# A nanobody against an Amycolatopsis ester cyclase

The target was an ester cyclase, possibly a single domain of it, from an unclassified Amycolatopsis.

Target sequence: MTPSEVHARLVELWTAGRFEEGLTYLDPDVVDHRGGTAGDHHGIDAWRAKWDEKADVAVTIEQNVADGEFSVNRYTSSGPGYAVTGMDMVRVRDGRVVEHWALMDVTARSAQLSARGT

The site combined several strands, the loops beside them and a helix near the C-terminus. The binder, a nanobody, met it mainly through CDR3.

Starting binder: QVQLVESGGGSVQAGGSLRLSCAASGKTEDVLFYGWFRQAPGKEREGVAALITLTGTTYYADSVKGRFTVSLDNAKNTVYLQMNSLKPEDTALYYCAAVGPKDGGYDPNNLKYYWGQGTQVTVSA

Predicted complex (target, then binder):
Amino acid sequence: MTPSEVHARLVELWTAGRFEEGLTYLDPDVVDHRGGTAGDHHGIDAWRAKWDEKADVAVTIEQNVADGEFSVNRYTSSGPGYAVTGMDMVRVRDGRVVEHWALMDVTARSAQLSARGT
Amino acid sequence: QVQLVESGGGSVQAGGSLRLSCAASGKTEDVLFYGWFRQAPGKEREGVAALITLTGTTYYADSVKGRFTVSLDNAKNTVYLQMNSLKPEDTALYYCAAVGPKDGGYDPNNLKYYWGQGTQVTVSA
């Protein structure tokens, strides 16, 4: 699988709540750069803990670009009365994510408090 | 973790005013935005107003623009909704919400909504 295919598969499996299947796409020593005050996290157990408590928002991939081992998604993260844009990057080796970076535009905000905030 | 407690609901005649309060406690420094939502019986919950904590920018549903004002008192960690020129169609259970990361990071997989219990607003003709 290409880095883009691995990246898209992770988003699909996370969205479907198929977390244990999604974790099979991670290197055992994966490094997760979560940003902000969260810092860096290591390994599959830390990633599982991230996903096991995540249910309230949705992610739509707006664009993907990839080069070499890297894939970047620009996404919209949304829920009731909330929508922000962000980007995340994965480094992929041997069909597994070895490193992940998260960025979110915390200054952007939903301008849509209408029916979309369901 | 963030806890939210609303207050200030009640009954008022059309054209009147109410101020709702939402006291936030816990890891409030990580909250990205606060929002007010409402749900009338038999209707879907709708967003009413939002405030982005970093910038102070506010947003309003079209149905309440010019009548409602959301604000944040950082010293008290309290979000307010000032509701003026109330109409019978504003009758609803009003909820305060906060969105923020569980761990202070910027990964969308780690964002969570925190909800208050709701406070009833009833506007009579």

Numbering runs sequentially along each chain, without an antibody scheme, and residues belong to the binder unless marked as the target's. No affinity was measured here: every structure and outcome is a prediction.

## The rim around target Y82

Step 1 was F33W, in CDR1, where the phenylalanine rested on target Y82. Once it was introduced, the predicted interaction weakened sharply, and the mutation was dropped. No reliable pose emerged, perhaps because the larger indole lacked room in this arrangement.

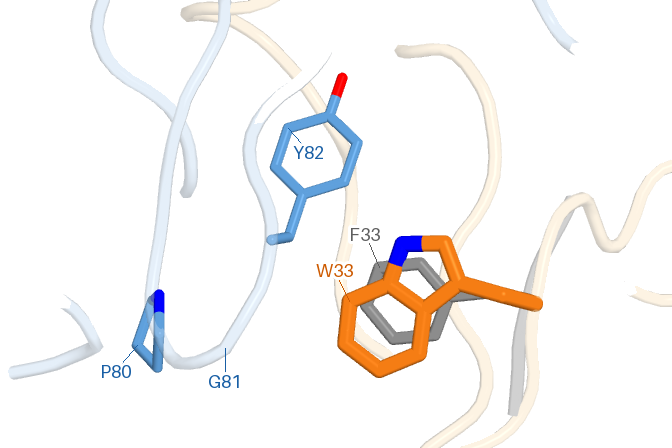
F33W beside target P80, G81 and Y82, with the old side chain gray, the new one orange and target residues blue. Only one of the repeated predictions is pictured each time, with dashes for its possible hydrogen bonds; the text goes by what most predictions agree on, which may be fewer bonds.

Step 2 combined I52V, K112N and Y113T. In CDR2, I52 grazed target V106 and R109. In CDR3, K112 had no lasting partner, while Y113 lay against target G79, P80 and Y82 and hydrogen-bonded to the P80 backbone. The trio appeared to boost predicted binding and became the running best.

V52 packed on target T107, while N112 and T113 sat lightly near target D56. Elsewhere, F33 reached target A108, and Y106 and P108 gained backbone hydrogen bonds to target Y75 and S77, respectively. Smaller side chains may have let the loops settle differently, though no single mutation can be credited.

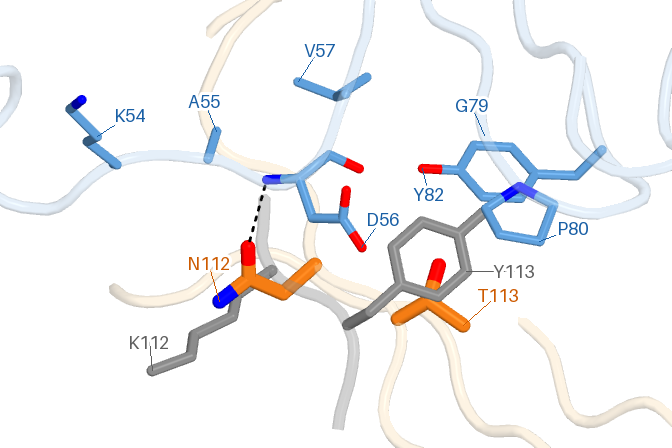
Y113T and K112N near target D56, P80 and Y82.

## CDR3 and the target's R34–A38 loop

Step 3 paired V99F with G104L. V99 packed on target Y82, and G104 made a backbone-to-backbone hydrogen bond with target T37. With both, the binder was expected to bind far less tightly, and they were set aside. The model found no convincing pose; either added bulk could have crowded a close contact.

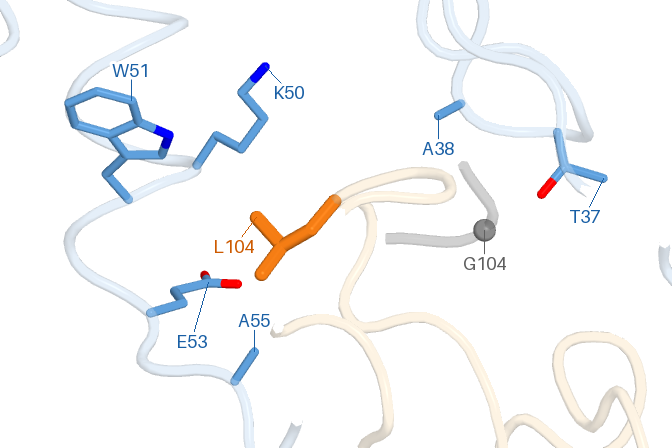
G104L near target T37, A38 and K50.

Step 4 tried V99W and D103E, replacing the valine on target Y82 and the aspartate salt-bridged to target R34. The modelled complex was likely far looser than with the running best, which stayed. The binder could not be placed reliably. Glutamate keeps the charge, so its extra length or the tryptophan's size seems the likelier problem.

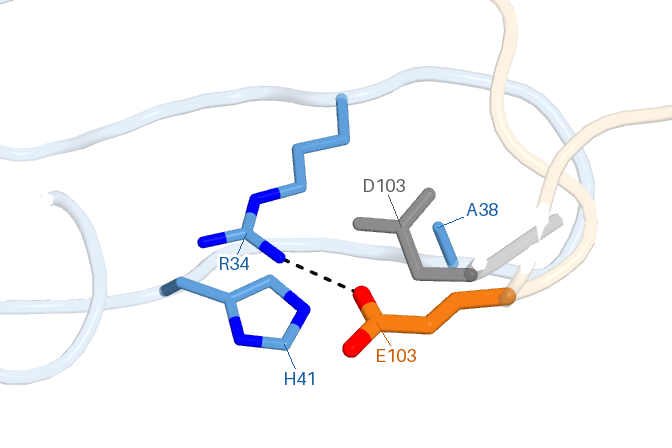
D103E near target R34, A38 and H41.

Step 5 brought A50I and G104T. A50, in CDR2, brushed target L113, and G104 held the target T37 backbone. Once these went in, the computed interaction weakened greatly, and neither was kept. Again there was no trustworthy pose. Glycine permits backbone angles that branched residues resist, which may matter here, though isoleucine could also be responsible.

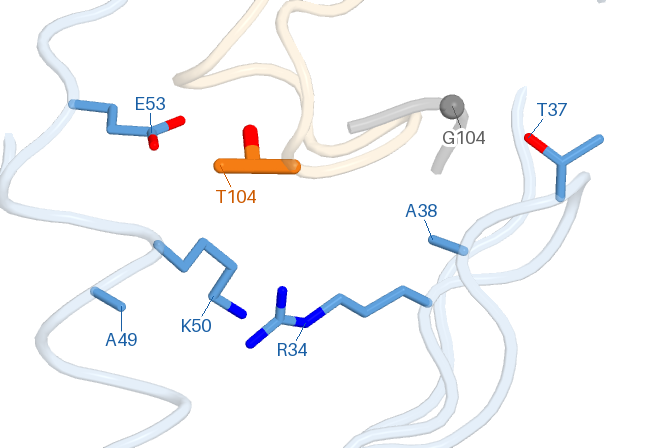
G104T near target R34, T37 and A38.

## Contacts with target V84 and V57

Step 6 returned to F33W, with the phenylalanine now lying on target V84 and A108. Per the predictions, it appeared to boost binding, and it joined the running best. Tryptophan kept the same partners, plausibly covering them with more nonpolar surface. Only the step 2 mutations separated this from step 1, so they presumably gave the ring a more suitable setting.

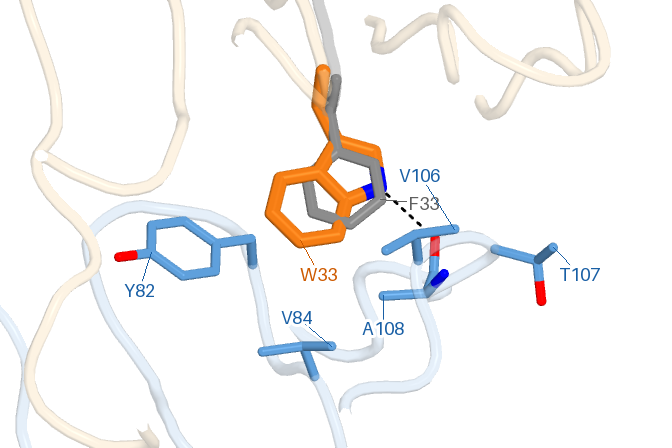
F33W near target Y82, V84 and A108.

Step 7 made G105L, L111P and T113E. G105 skimmed target R34, G35 and A38, L111 packed on target V57 and M104, and T113 lightly met target D56, P80 and Y82. This binder was expected to bind much less tightly and was discarded. With no dependable pose, the suspects include lost glycine flexibility, lost leucine packing and a new acid near target D56.

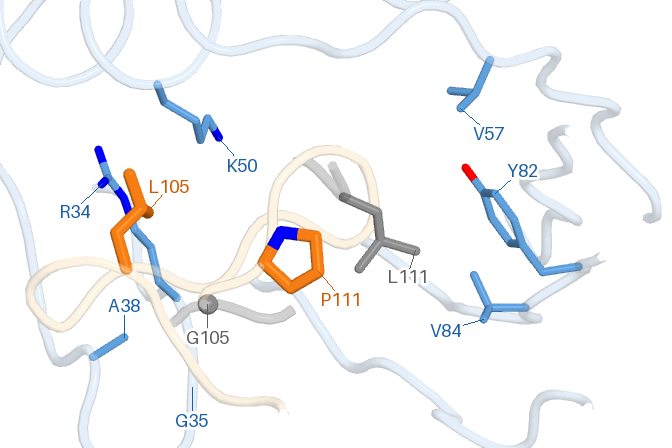
G105L and L111P near target R34, G35, V57 and Y82.

## CDR2 and the target's C-terminal helix

Step 8 was L54D, at a leucine that just reached target V106. The predicted complex was likely much looser than with the running best, so leucine stayed. No clear pose formed. A carboxylate beside a nonpolar patch may be costly to strip of water, though so light a contact hardly explains the size of the loss.

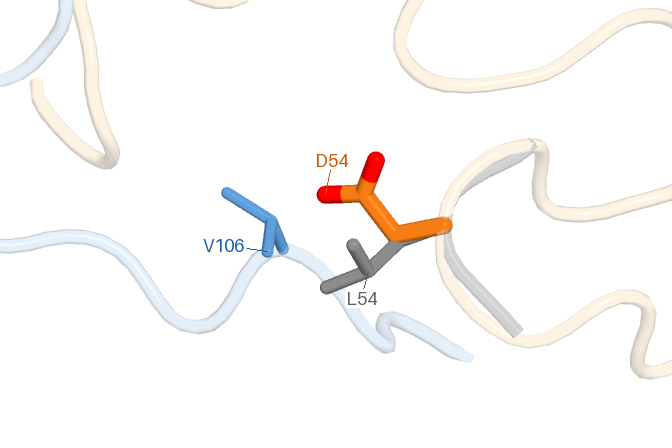
L54D beside target V106.

Step 9 was T55R, at a threonine in glancing contact with target T107. Once it was introduced, the modelled interaction weakened severely, and it was dropped. The pose became uncertain, and the contacts do not show why.

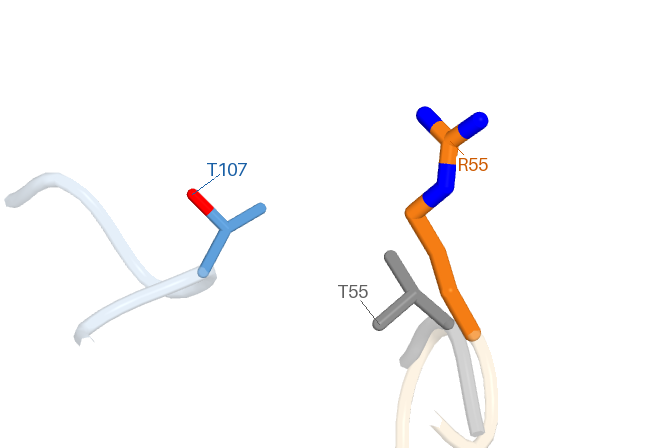
T55R beside target T107.

Step 10 combined Y59W and Y106W. Y59 packed on target R109. Y106, in CDR3, made backbone hydrogen bonds with target R34 and Y75 and lay against target G35, G36, A102–M104 and V106. The pair appeared to compromise predicted binding badly and was not kept.

The pose shifted, leaving W59 without a steady partner. W106 kept the bond to target R34 but lost target G35, A102 and Y75, while F37, D107 and L111 also lost packing. The larger rings may have pushed the binder out of place.

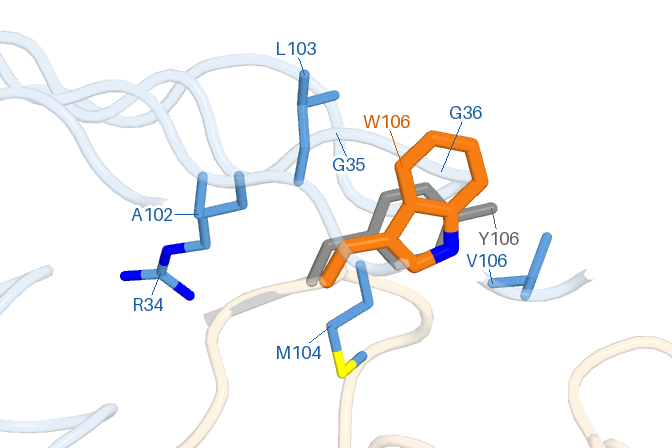
Y106W near target R34, G36, L103 and M104.

## The middle of CDR3

Step 11 introduced K102T, G104N and D107P. K102 formed a salt bridge with target D52, G104 bonded to target T37, and D107 paired with target K50 while sitting near the like-charged target D32. The binder was expected to bind far less tightly, and the running best stood. No credible pose appeared, plausibly because the mutations removed complementary charges and constrained the loop.

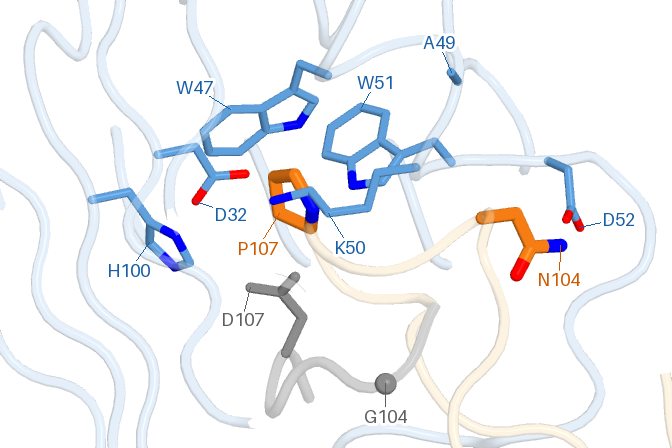
D107P and G104N near target D32, K50 and D52.

Step 12 made W33H, D107H and P108R. W33 covered target V84 and A108, and D107 paired with target K50. P108 packed on target V59, Y75 and D88, with a backbone hydrogen bond to target S77. The computed complex was likely far looser than with the running best, and all were discarded.

The binder took a different pose. H33 hydrogen-bonded to target S110 and packed on it and A111, while H107 and R108 merely brushed target T37 and V106, respectively. CDR3 had apparently lost its footing.

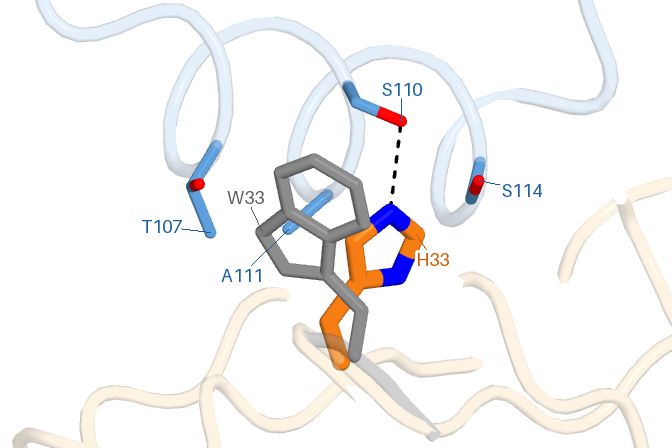
W33H near target T107, S110 and A111.

Step 13 tested P108S alone, at the proline seated by target V59, Y75 and D88. Once serine was introduced, the predicted interaction weakened drastically, so proline stayed. No reliable pose remained. Proline probably both fills this spot and stiffens the loop, and neither serine nor arginine would do the same.

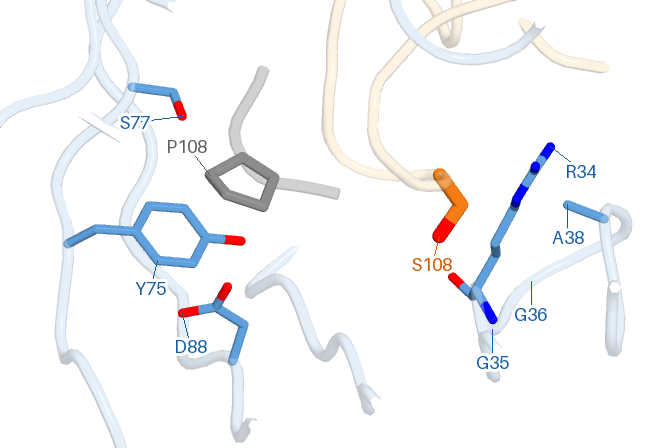
P108S near target Y75, S77 and D88.

## CDR2 and CDR3 on either side of target V106

Step 14 paired Y59I with D103P, changing the ring on target R109 and the acid bridged to target R34. These appeared to compromise modelled binding heavily and were left behind. The model settled on no pose. Losing the salt bridge, the aromatic packing or both could account for that.

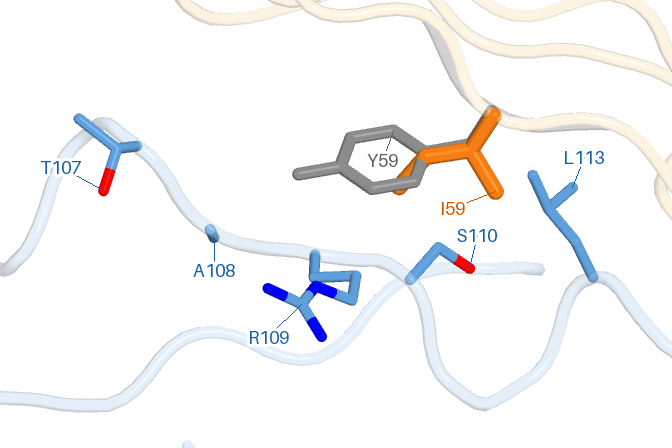
Y59I near target R109, S110 and L113.

Step 15 combined T55R, Y59S and Y106F. T55 grazed target T107, Y59 lay on target R109, and Y106 spanned the target's R34–G36 loop and A102–M104 strand. The binder was expected to bind much less tightly, and none was kept.

R55 still grazed target T107, and S59 hydrogen-bonded to the target S110 backbone. F106 kept the bond to target R34 but lost target Y75, A102 and L103. A50 and D107 gained packing, while L111 left target V57. The losses may have outweighed the gains, but T55R had already fared poorly alone.

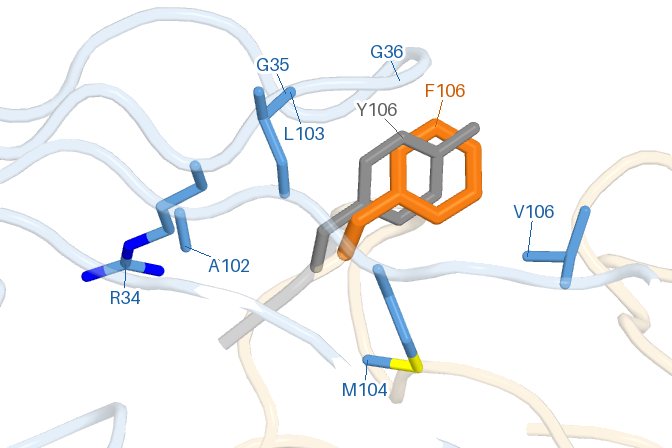
Y106F near target R34, A102, L103 and M104.

Step 16 made Y106T and N109V, replacing that broadly packed tyrosine and an asparagine resting on target W14. The predicted complex was likely tighter than with the running best, and this design took its place.

T106 kept its backbone bond with target R34, added others with target L103 and M104, and hydrogen-bonded through its side chain to the target R34 and A102 backbones. V109 packed on target W14 and V59. D107 and P108 gained packing on target A102 and G86, respectively, though D30 lost a hydrogen bond to target T37 and D107 stopped packing on target K50. Threonine may let the backbones approach closely, and valine suits nonpolar neighbours, but their contributions were not separated.

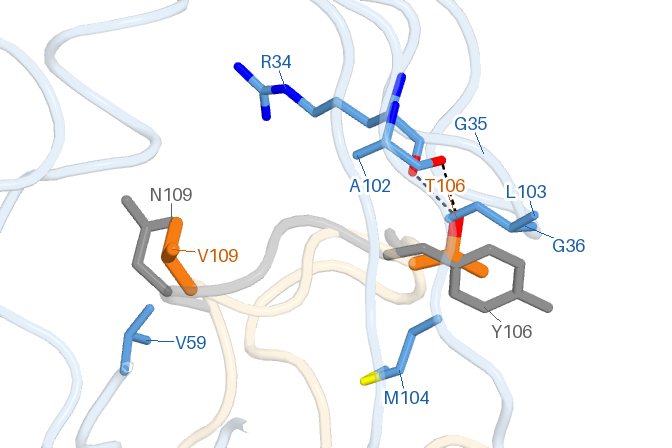
Y106T and N109V near target R34, V59, A102 and L103.

Step 17 tried V52R and G104R. V52 by then had no stable partner, and G104 still bonded to target T37. Once both were introduced, the computed interaction weakened sharply, and they were dropped. No convincing pose emerged. Long cationic side chains may have been hard to fit near target R109 and R34.

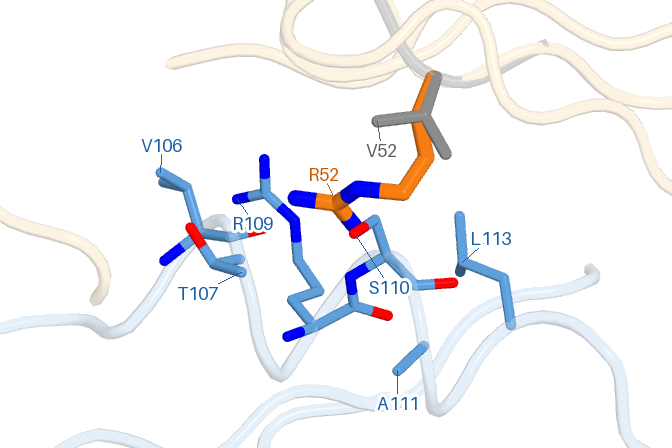
V52R near target V106, T107 and R109.

## The whole interface

The best design overall came from step 16 and carried F33W, I52V, Y106T, N109V, K112N and Y113T. It was predicted to bind far better than the start, with a confidently modelled interface.

Final binder: QVQLVESGGGSVQAGGSLRLSCAASGKTEDVLWYGWFRQAPGKEREGVAALVTLTGTTYYADSVKGRFTVSLDNAKNTVYLQMNSLKPEDTALYYCAAVGPKDGGTDPVNLNTYWGQGTQVTVSA

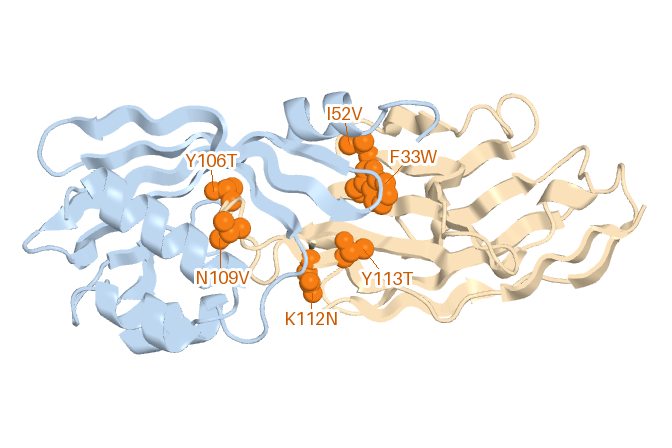
The final complex, with the target pale blue, the binder pale orange and side chains that differ from the start as orange spheres.

## What this target wants

The predictions favor a CDR3 that hydrogen-bonds to the target's backbone: G104 to target T37, a small polar T106 to target R34 and A102–M104, and N112 and T113 to target D56. Acidic D103 and D107 complement target R34 and K50.

They also favor well-fitted nonpolar side chains: P108 on target Y75 and G86, V109 on target W14 and V59, L111 on target V57 and M104, and V99 on target Y82. Around the edge, L32 and Y59 meet the target's helix, and F37 and W115 rest on target P80. Tryptophan at 33, finally lying on target G81, helped only after other changes.

The clearest things to avoid are serine at 108, aspartate at 54 and arginine at 55, each of which lowered predicted binding alone. Replacing G104 or Y59, or putting a ring at 99, always fared poorly too, but only alongside other mutations, so those warnings are less certain.